The target is the tRNA 5-methylaminomethyl-2-thiouridine synthase TusC from Planctobacterium marinum: MNKNLALLLTQSPFANSAGQDALDMAMVLGTFEIPSALFFLSDAVYQLQTVNVAKTGIKDFTKSFAALPFYDIEEIYVSELDLERRDIDASGLPDFVTPLAPLALADKLAEYKQVVRF

The starting design is a 73-residue minibinder: SETKAERIRRFLASRGWVVRAPDITREEQERAGGDPDTLLYSDSDEPIIVIERPPGRPLTKEDWARIREIARQ

The site centers on the target's last strand, Q114 to F118, which pairs with the binder's second strand. On one side, the binder's third helix covers the target helix bearing D21, D24, M25, V28 and F32. On the other, its second helix and a long loop meet target L41, L103, D107 and L109. All structures and outcomes here are model predictions, and experiments might show otherwise.

## Step 1: positions 4 and 51

The binder takes two swaps, K to I at position 4 and I to V at position 51. In the first helix, K4 rests against target I34. In the second strand, I51 makes backbone hydrogen bonds to target V115 and R117 and touches V116. Next to the starting design, the variant is predicted to bind better, and it becomes the parent sequence.

Both new residues keep the old contacts, while binder E6 and L12 now reach target Q114 and V116. The smaller valine may let the binder settle closer, though this step cannot separate the swaps.

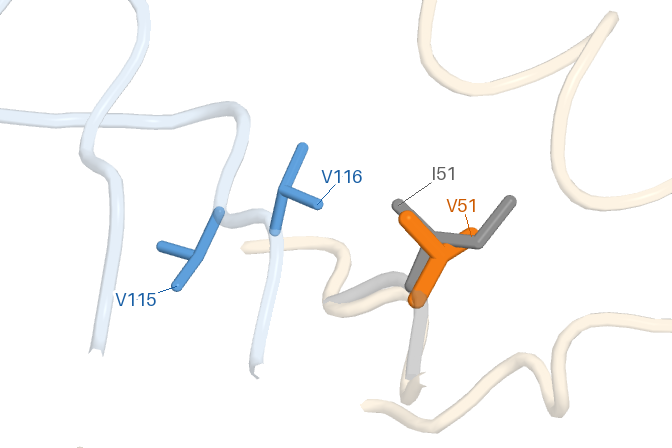
I to V at position 51 beside target V115 and V116, with the old side chain gray, the new one orange and target residues blue. Here and below, any dashes link polar atoms that lie close in one sampled model; a bond that most other predictions lack is treated as absent in the text.

## Step 2: position 36

The swap is P to I at position 36, a loop residue lying against target L41. It seems inconsequential for predicted binding, and the parent sequence stays. I36 adds contacts with target T10 and R117, and binder D35 pairs with target R85. Losing proline's rigidity may offset these gains.

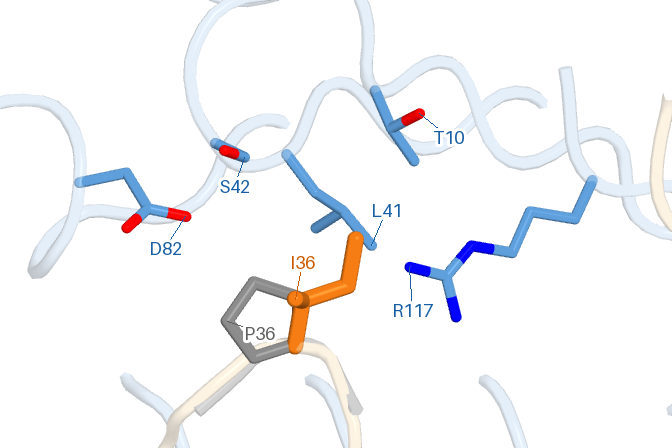
P to I at position 36, with target T10, L41 and R117.

## Step 3: position 4

I to K at position 4 restores the original residue where isoleucine touches target I34. The prediction is essentially no change in affinity, so I4 is kept. Lysine touches I34 too, presumably through its aliphatic stem. With V51 now the only difference from the start, the earlier gain probably comes from the valine.

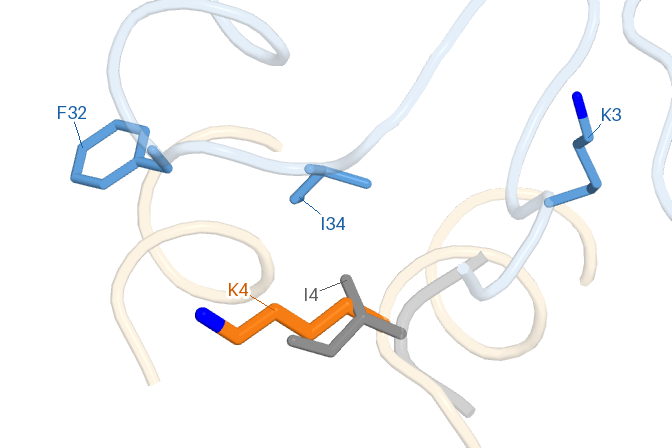
I to K at position 4, with target F32 and I34.

## Step 4: positions 29 and 67

Q to M at position 29 comes with I to K at position 67. Binder Q29, in the second helix, only grazes target L103 and A106, while I67, in the third, sits against target M25. The pair is predicted to strongly disfavor complex formation and is dropped.

No reliable binding arrangement emerges, so there are no new contacts to read. Burying a charge against methionine would be costly, but M29 cannot be excluded as a cause.

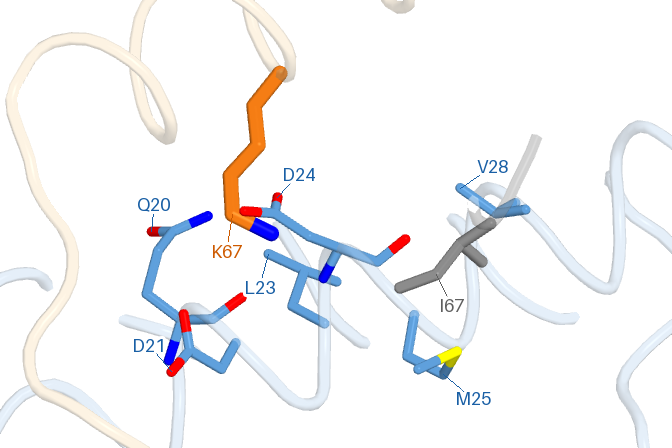
I to K at position 67, laid onto the earlier design's pose, with target D24, M25 and V28.

## Step 5: positions 26 and 53

The swaps are R to S at position 26 and R to F at position 53. Binder R26 forms a salt bridge with target D107. R53, just past the second strand, pairs with target D21, hydrogen-bonds to S17 and touches A18 and F118. The variant is predicted to bind far worse than the parent sequence, which stands.

S26 makes no lasting contact. F53 keeps the nonpolar contacts and a backbone bond to target R117, but loses S17 and D21. Leaving the target's aspartates unpartnered plausibly explains the loss, though each swap's share is unknown.

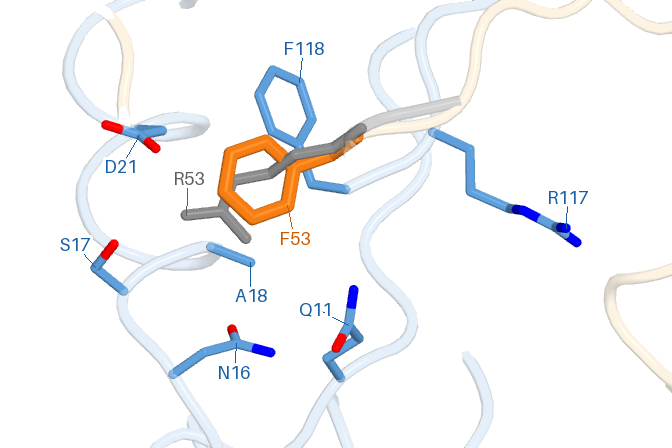
R to F at position 53, with target S17, A18, D21 and F118.

## Step 6: position 52

E to Q at position 52 neutralizes a strand residue that forms a salt bridge with target R117. The swap appears to matter little for predicted binding and is not kept. Q52 still lies along R117 without the ion pair, which may be dispensable because binder D37 also serves that arginine.

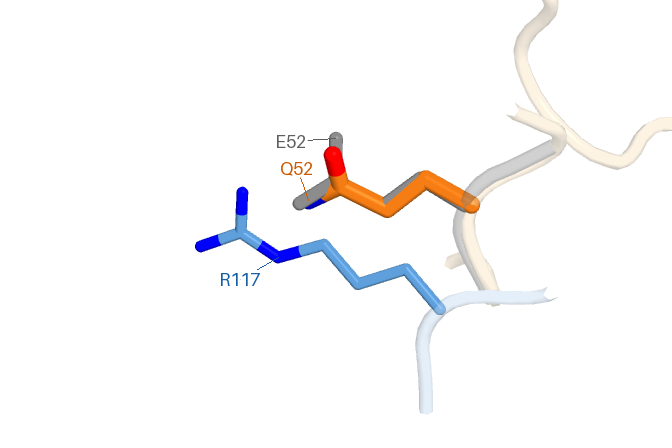
E to Q at position 52, with target R117.

## Step 7: position 6

E to K at position 6 reverses a charge in the first helix, where glutamate touches target Q114. Predicted affinity is about unchanged, and E6 stays. K6 makes the same contact, suggesting that this neutral partner is indifferent to the sign of the charge.

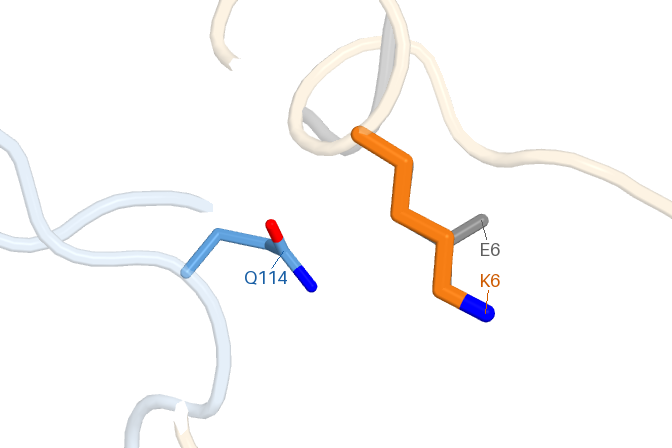
E to K at position 6, with target Q114.

## Step 8: position 67

I to Y at position 67 changes the binder residue against target M25, this time alone. It likely disfavors complex formation, by a wide computed margin, and is discarded. The model finds no convincing complex. Together with the lysine variant, this suggests a snug nonpolar space that takes neither a long charged chain nor a bulky ring.

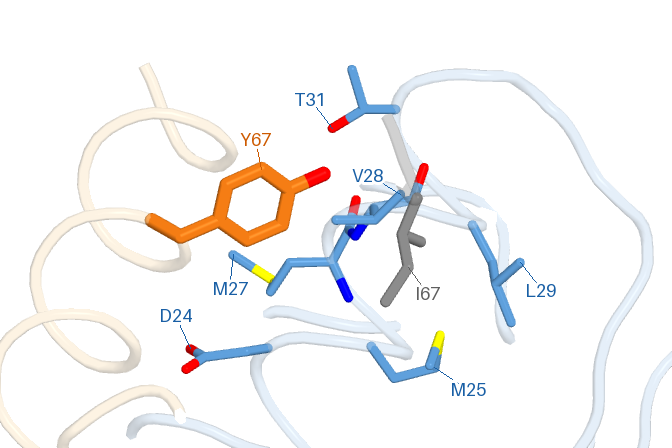
I to Y at position 67, laid onto the earlier design's pose, with target M25, V28 and L29.

## Step 9: position 59

The swap is L to R at position 59, in the loop before the third helix, where leucine only brushes target D21. The variant is predicted to bind far worse, so the parent sequence is retained. It has no dependable placement on the target, and so faint an original contact does not explain that. Perhaps L59 supports the binder's own fold.

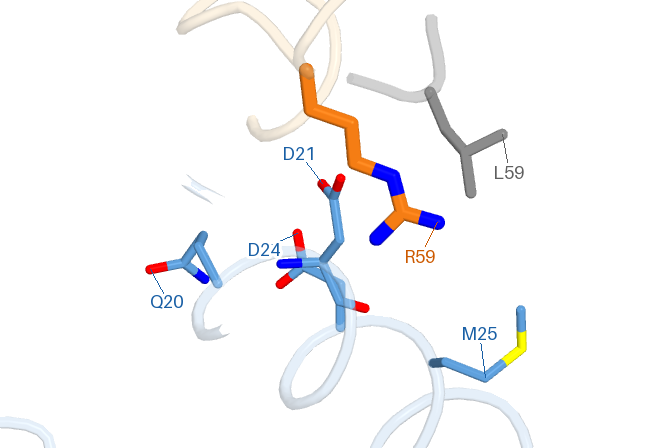
L to R at position 59, laid onto the earlier design's pose, with target D21, D24 and M25.

## Step 10: position 48

I to M at position 48 alters the residue just before the second strand, which touches target K113. In the model this seems immaterial to binding, and I48 remains. M48 reaches target L109 and V115 instead, while binder L39 loses target L105, so one set of contacts may simply replace another.

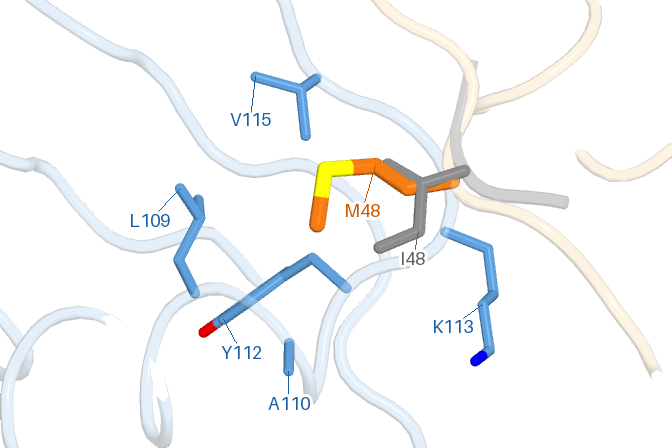
I to M at position 48, with target L109, K113 and V115.

## Step 11: position 30

E to I at position 30 changes a second-helix residue that leans on target L103. No real change in affinity is predicted, and the swap is left behind. I30 touches the same leucine. It looks the better chemical match, but the contact may be too peripheral to matter.

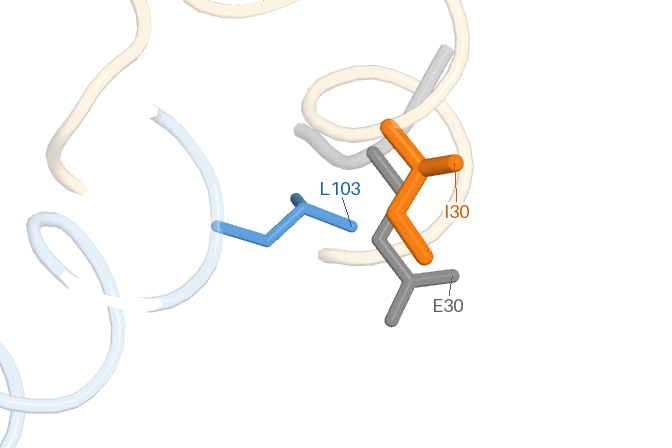
E to I at position 30, with target L103.

## Step 12: positions 17 and 64

W to Y at position 17 accompanies W to R at position 64. Binder W17, in a loop, covers target V116 and F118, and W64, in the third helix, spans target D24, M25 and V28. Together the swaps are expected to heavily disfavor complex formation, and neither is kept.

Y17 holds only V116. R64 gains a salt bridge with target D24 but gives up M25 and V28, and binder I8 loses M25 too. The ion pair probably cannot repay so much lost hydrophobic burial, though neither swap is tested alone.

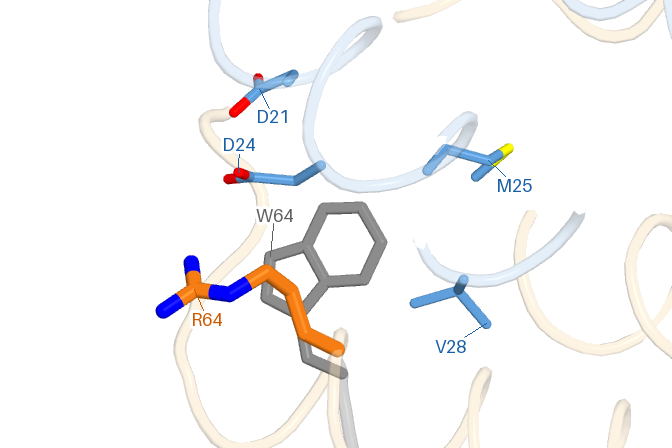
W to R at position 64, with target D24, M25 and V28.

## Step 13: position 68

The swap is R to Y at position 68, where the third helix meets target V28 and F32. The variant is predicted to bind about as well as the parent sequence, which stays. Y68 touches only F32, and ring against ring may make up for losing V28.

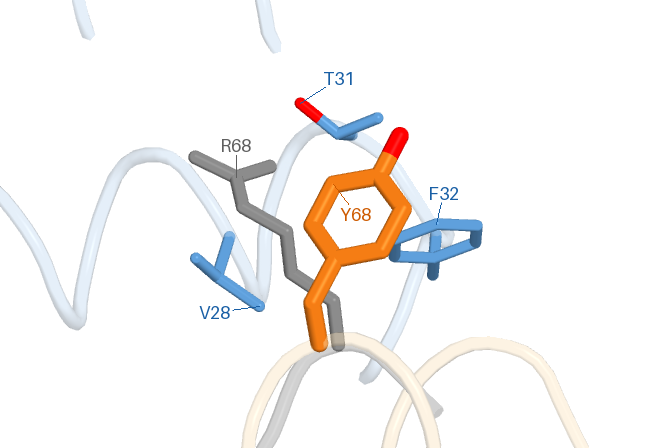
R to Y at position 68, with target V28 and F32.

## Step 14: position 51

V to Y at position 51 enlarges the strand residue that touches target V116 and bonds to the backbone of V115 and R117. This looks unfavorable to binding in the prediction, so V51 is kept.

Y51 preserves the backbone bonds but loses V116, and binder A5 and E6 lose target Q114. The ring may push the first helix out of place. Across valine, isoleucine and tyrosine, smaller appears to fit better.

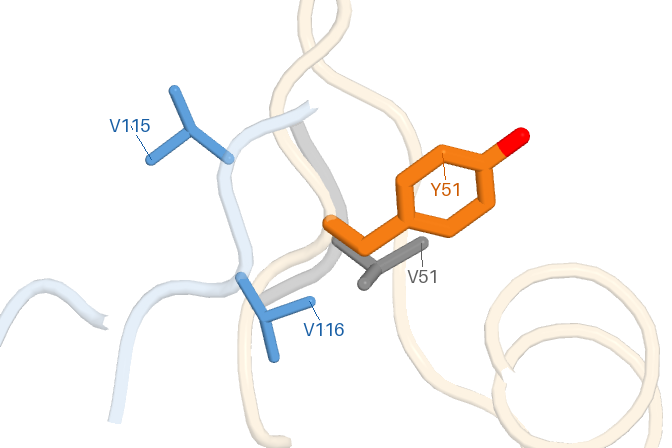
V to Y at position 51, with target V115 and V116.

## Step 15: positions 52 and 68

E to Q at position 52 returns, now with R to L at position 68. Binder E52 pairs with target R117, and R68 lies over target V28 and F32. A large loss of affinity is predicted, and the parent sequence stands.

The model cannot place this variant with confidence. Q52 alone is tolerated, so suspicion falls on L68 or on the combination. The contacts do not explain it, since leucine ought to suit this nonpolar patch.

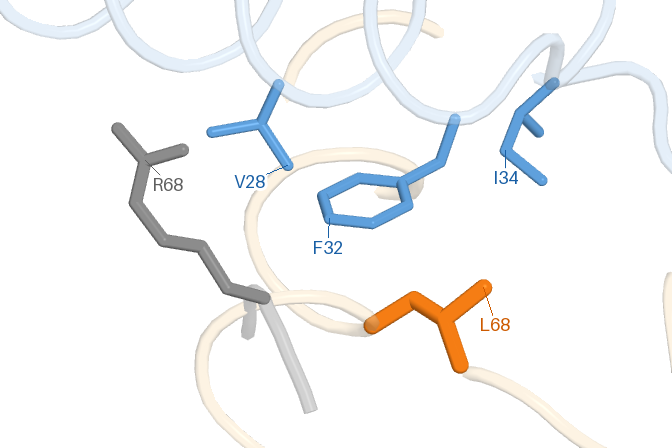
R to L at position 68, laid onto the earlier design's pose, with target V28, F32 and I34.

## Step 16: position 9

The swap is R to Q at position 9, in the first helix, where arginine hydrogen-bonds to target Q114. It likely favors complex formation, according to the model, and the variant becomes the parent sequence.

Q9 rests against Q114 and hydrogen-bonds to the backbone of target V115, although binder V51 loses its touch on V116. The shorter, neutral amide seems well sized to reach the strand's backbone, and removing a positive charge near target K113 may also help.

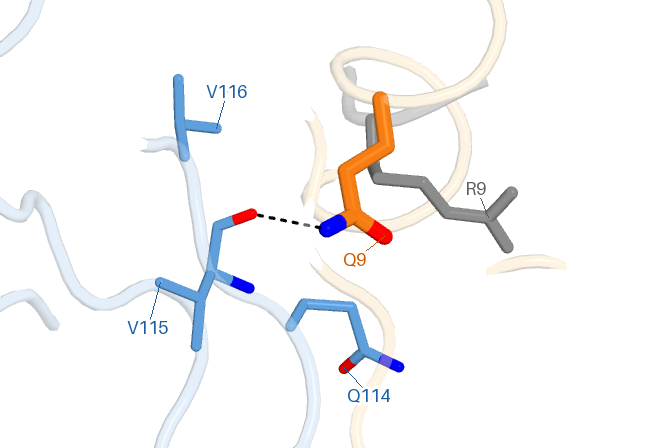
R to Q at position 9, with target Q114, V115 and V116.

## Step 17: position 6

E to Q at position 6 removes the charge from another binder residue touching target Q114. The variant is predicted to bind about as well as the new parent sequence and is not adopted. Q6 keeps the contact, again suggesting that charge is unimportant here.

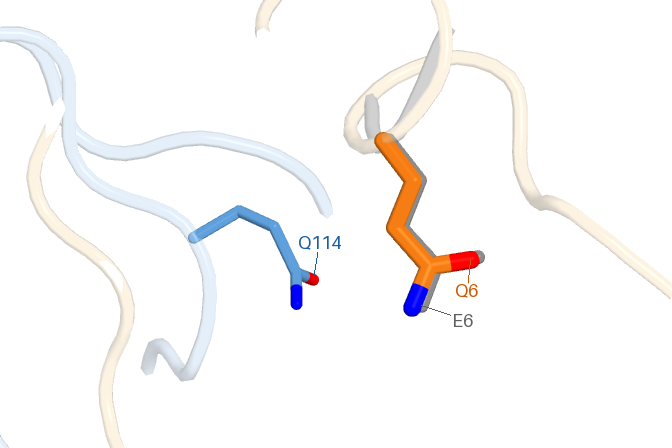
E to Q at position 6, with target Q114.

## Step 18: positions 39 and 53

L to M at position 39 is paired with R to I at position 53. Binder L39, in the long loop, nestles among target L41, P102, L105 and L109, while R53 engages target S17, A18, D21 and F118. The combination appears highly unfavorable to predicted binding and is dropped.

M39 merely skims target L105 and A106. I53 touches target V116 and F118 and keeps the backbone bond, but loses S17 and D21. Binder W17 also loses V116 and F118, possibly displaced by I53. Either swap could be responsible.

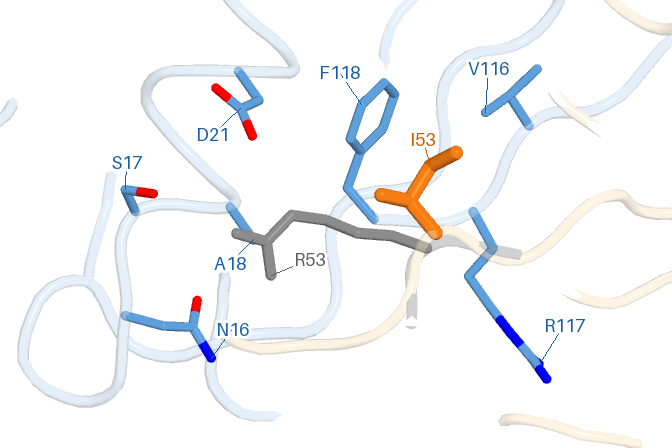
R to I at position 53, with target S17, D21, V116 and F118.

## Step 19: position 68

The swap is R to Q at position 68, where arginine now touches just target V28. Affinity is predicted to stay about the same, and R68 is kept. Q68 touches both V28 and F32, so the charge seems unnecessary.

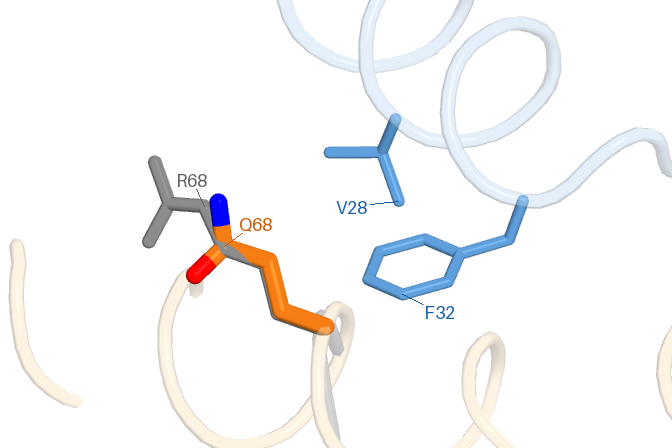
R to Q at position 68, with target V28 and F32.

## What the target wants

The best design comes from step 16 and carries I4, Q9 and V51. It has a confidently modelled interface and is predicted to bind better than the start: SETIAERIQRFLASRGWVVRAPDITREEQERAGGDPDTLLYSDSDEPIIVVERPPGRPLTKEDWARIREIARQ

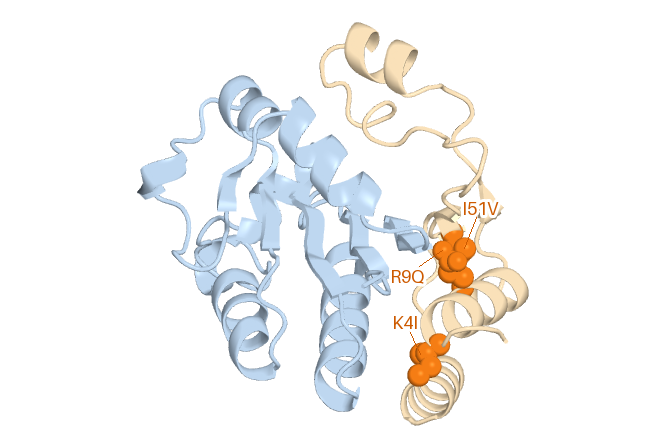
The whole final complex, with the target pale blue, the binder pale orange and side chains that differ from the start as orange spheres.

The predictions favor a binder strand paired with the backbone of target K113, V115 and R117. They prefer a small, branched valine at binder position 51, and a glutamine at position 9 that reaches the backbone of target V115.

Around that strand, they favor keeping nonpolar cover: binder I67 on target M25, W64 over M25 and V28, W17 over V116 and F118, and L39 among L41, L105 and L109. They also favor binder R53 and R26 facing target D21 and D107. Of these residues, only I67 is tested alone, so the case for the others rests on paired swaps.

Binder positions 4, 6, 30, 36, 48 and 52 accept the single swaps tried, with no predicted benefit even when contacts are added. Position 68 takes tyrosine or glutamine. The predictions argue against tyrosine at 51 or 67, arginine in place of L59, and L68 combined with Q52, and they suggest caution in trading hydrophobic burial for a salt bridge.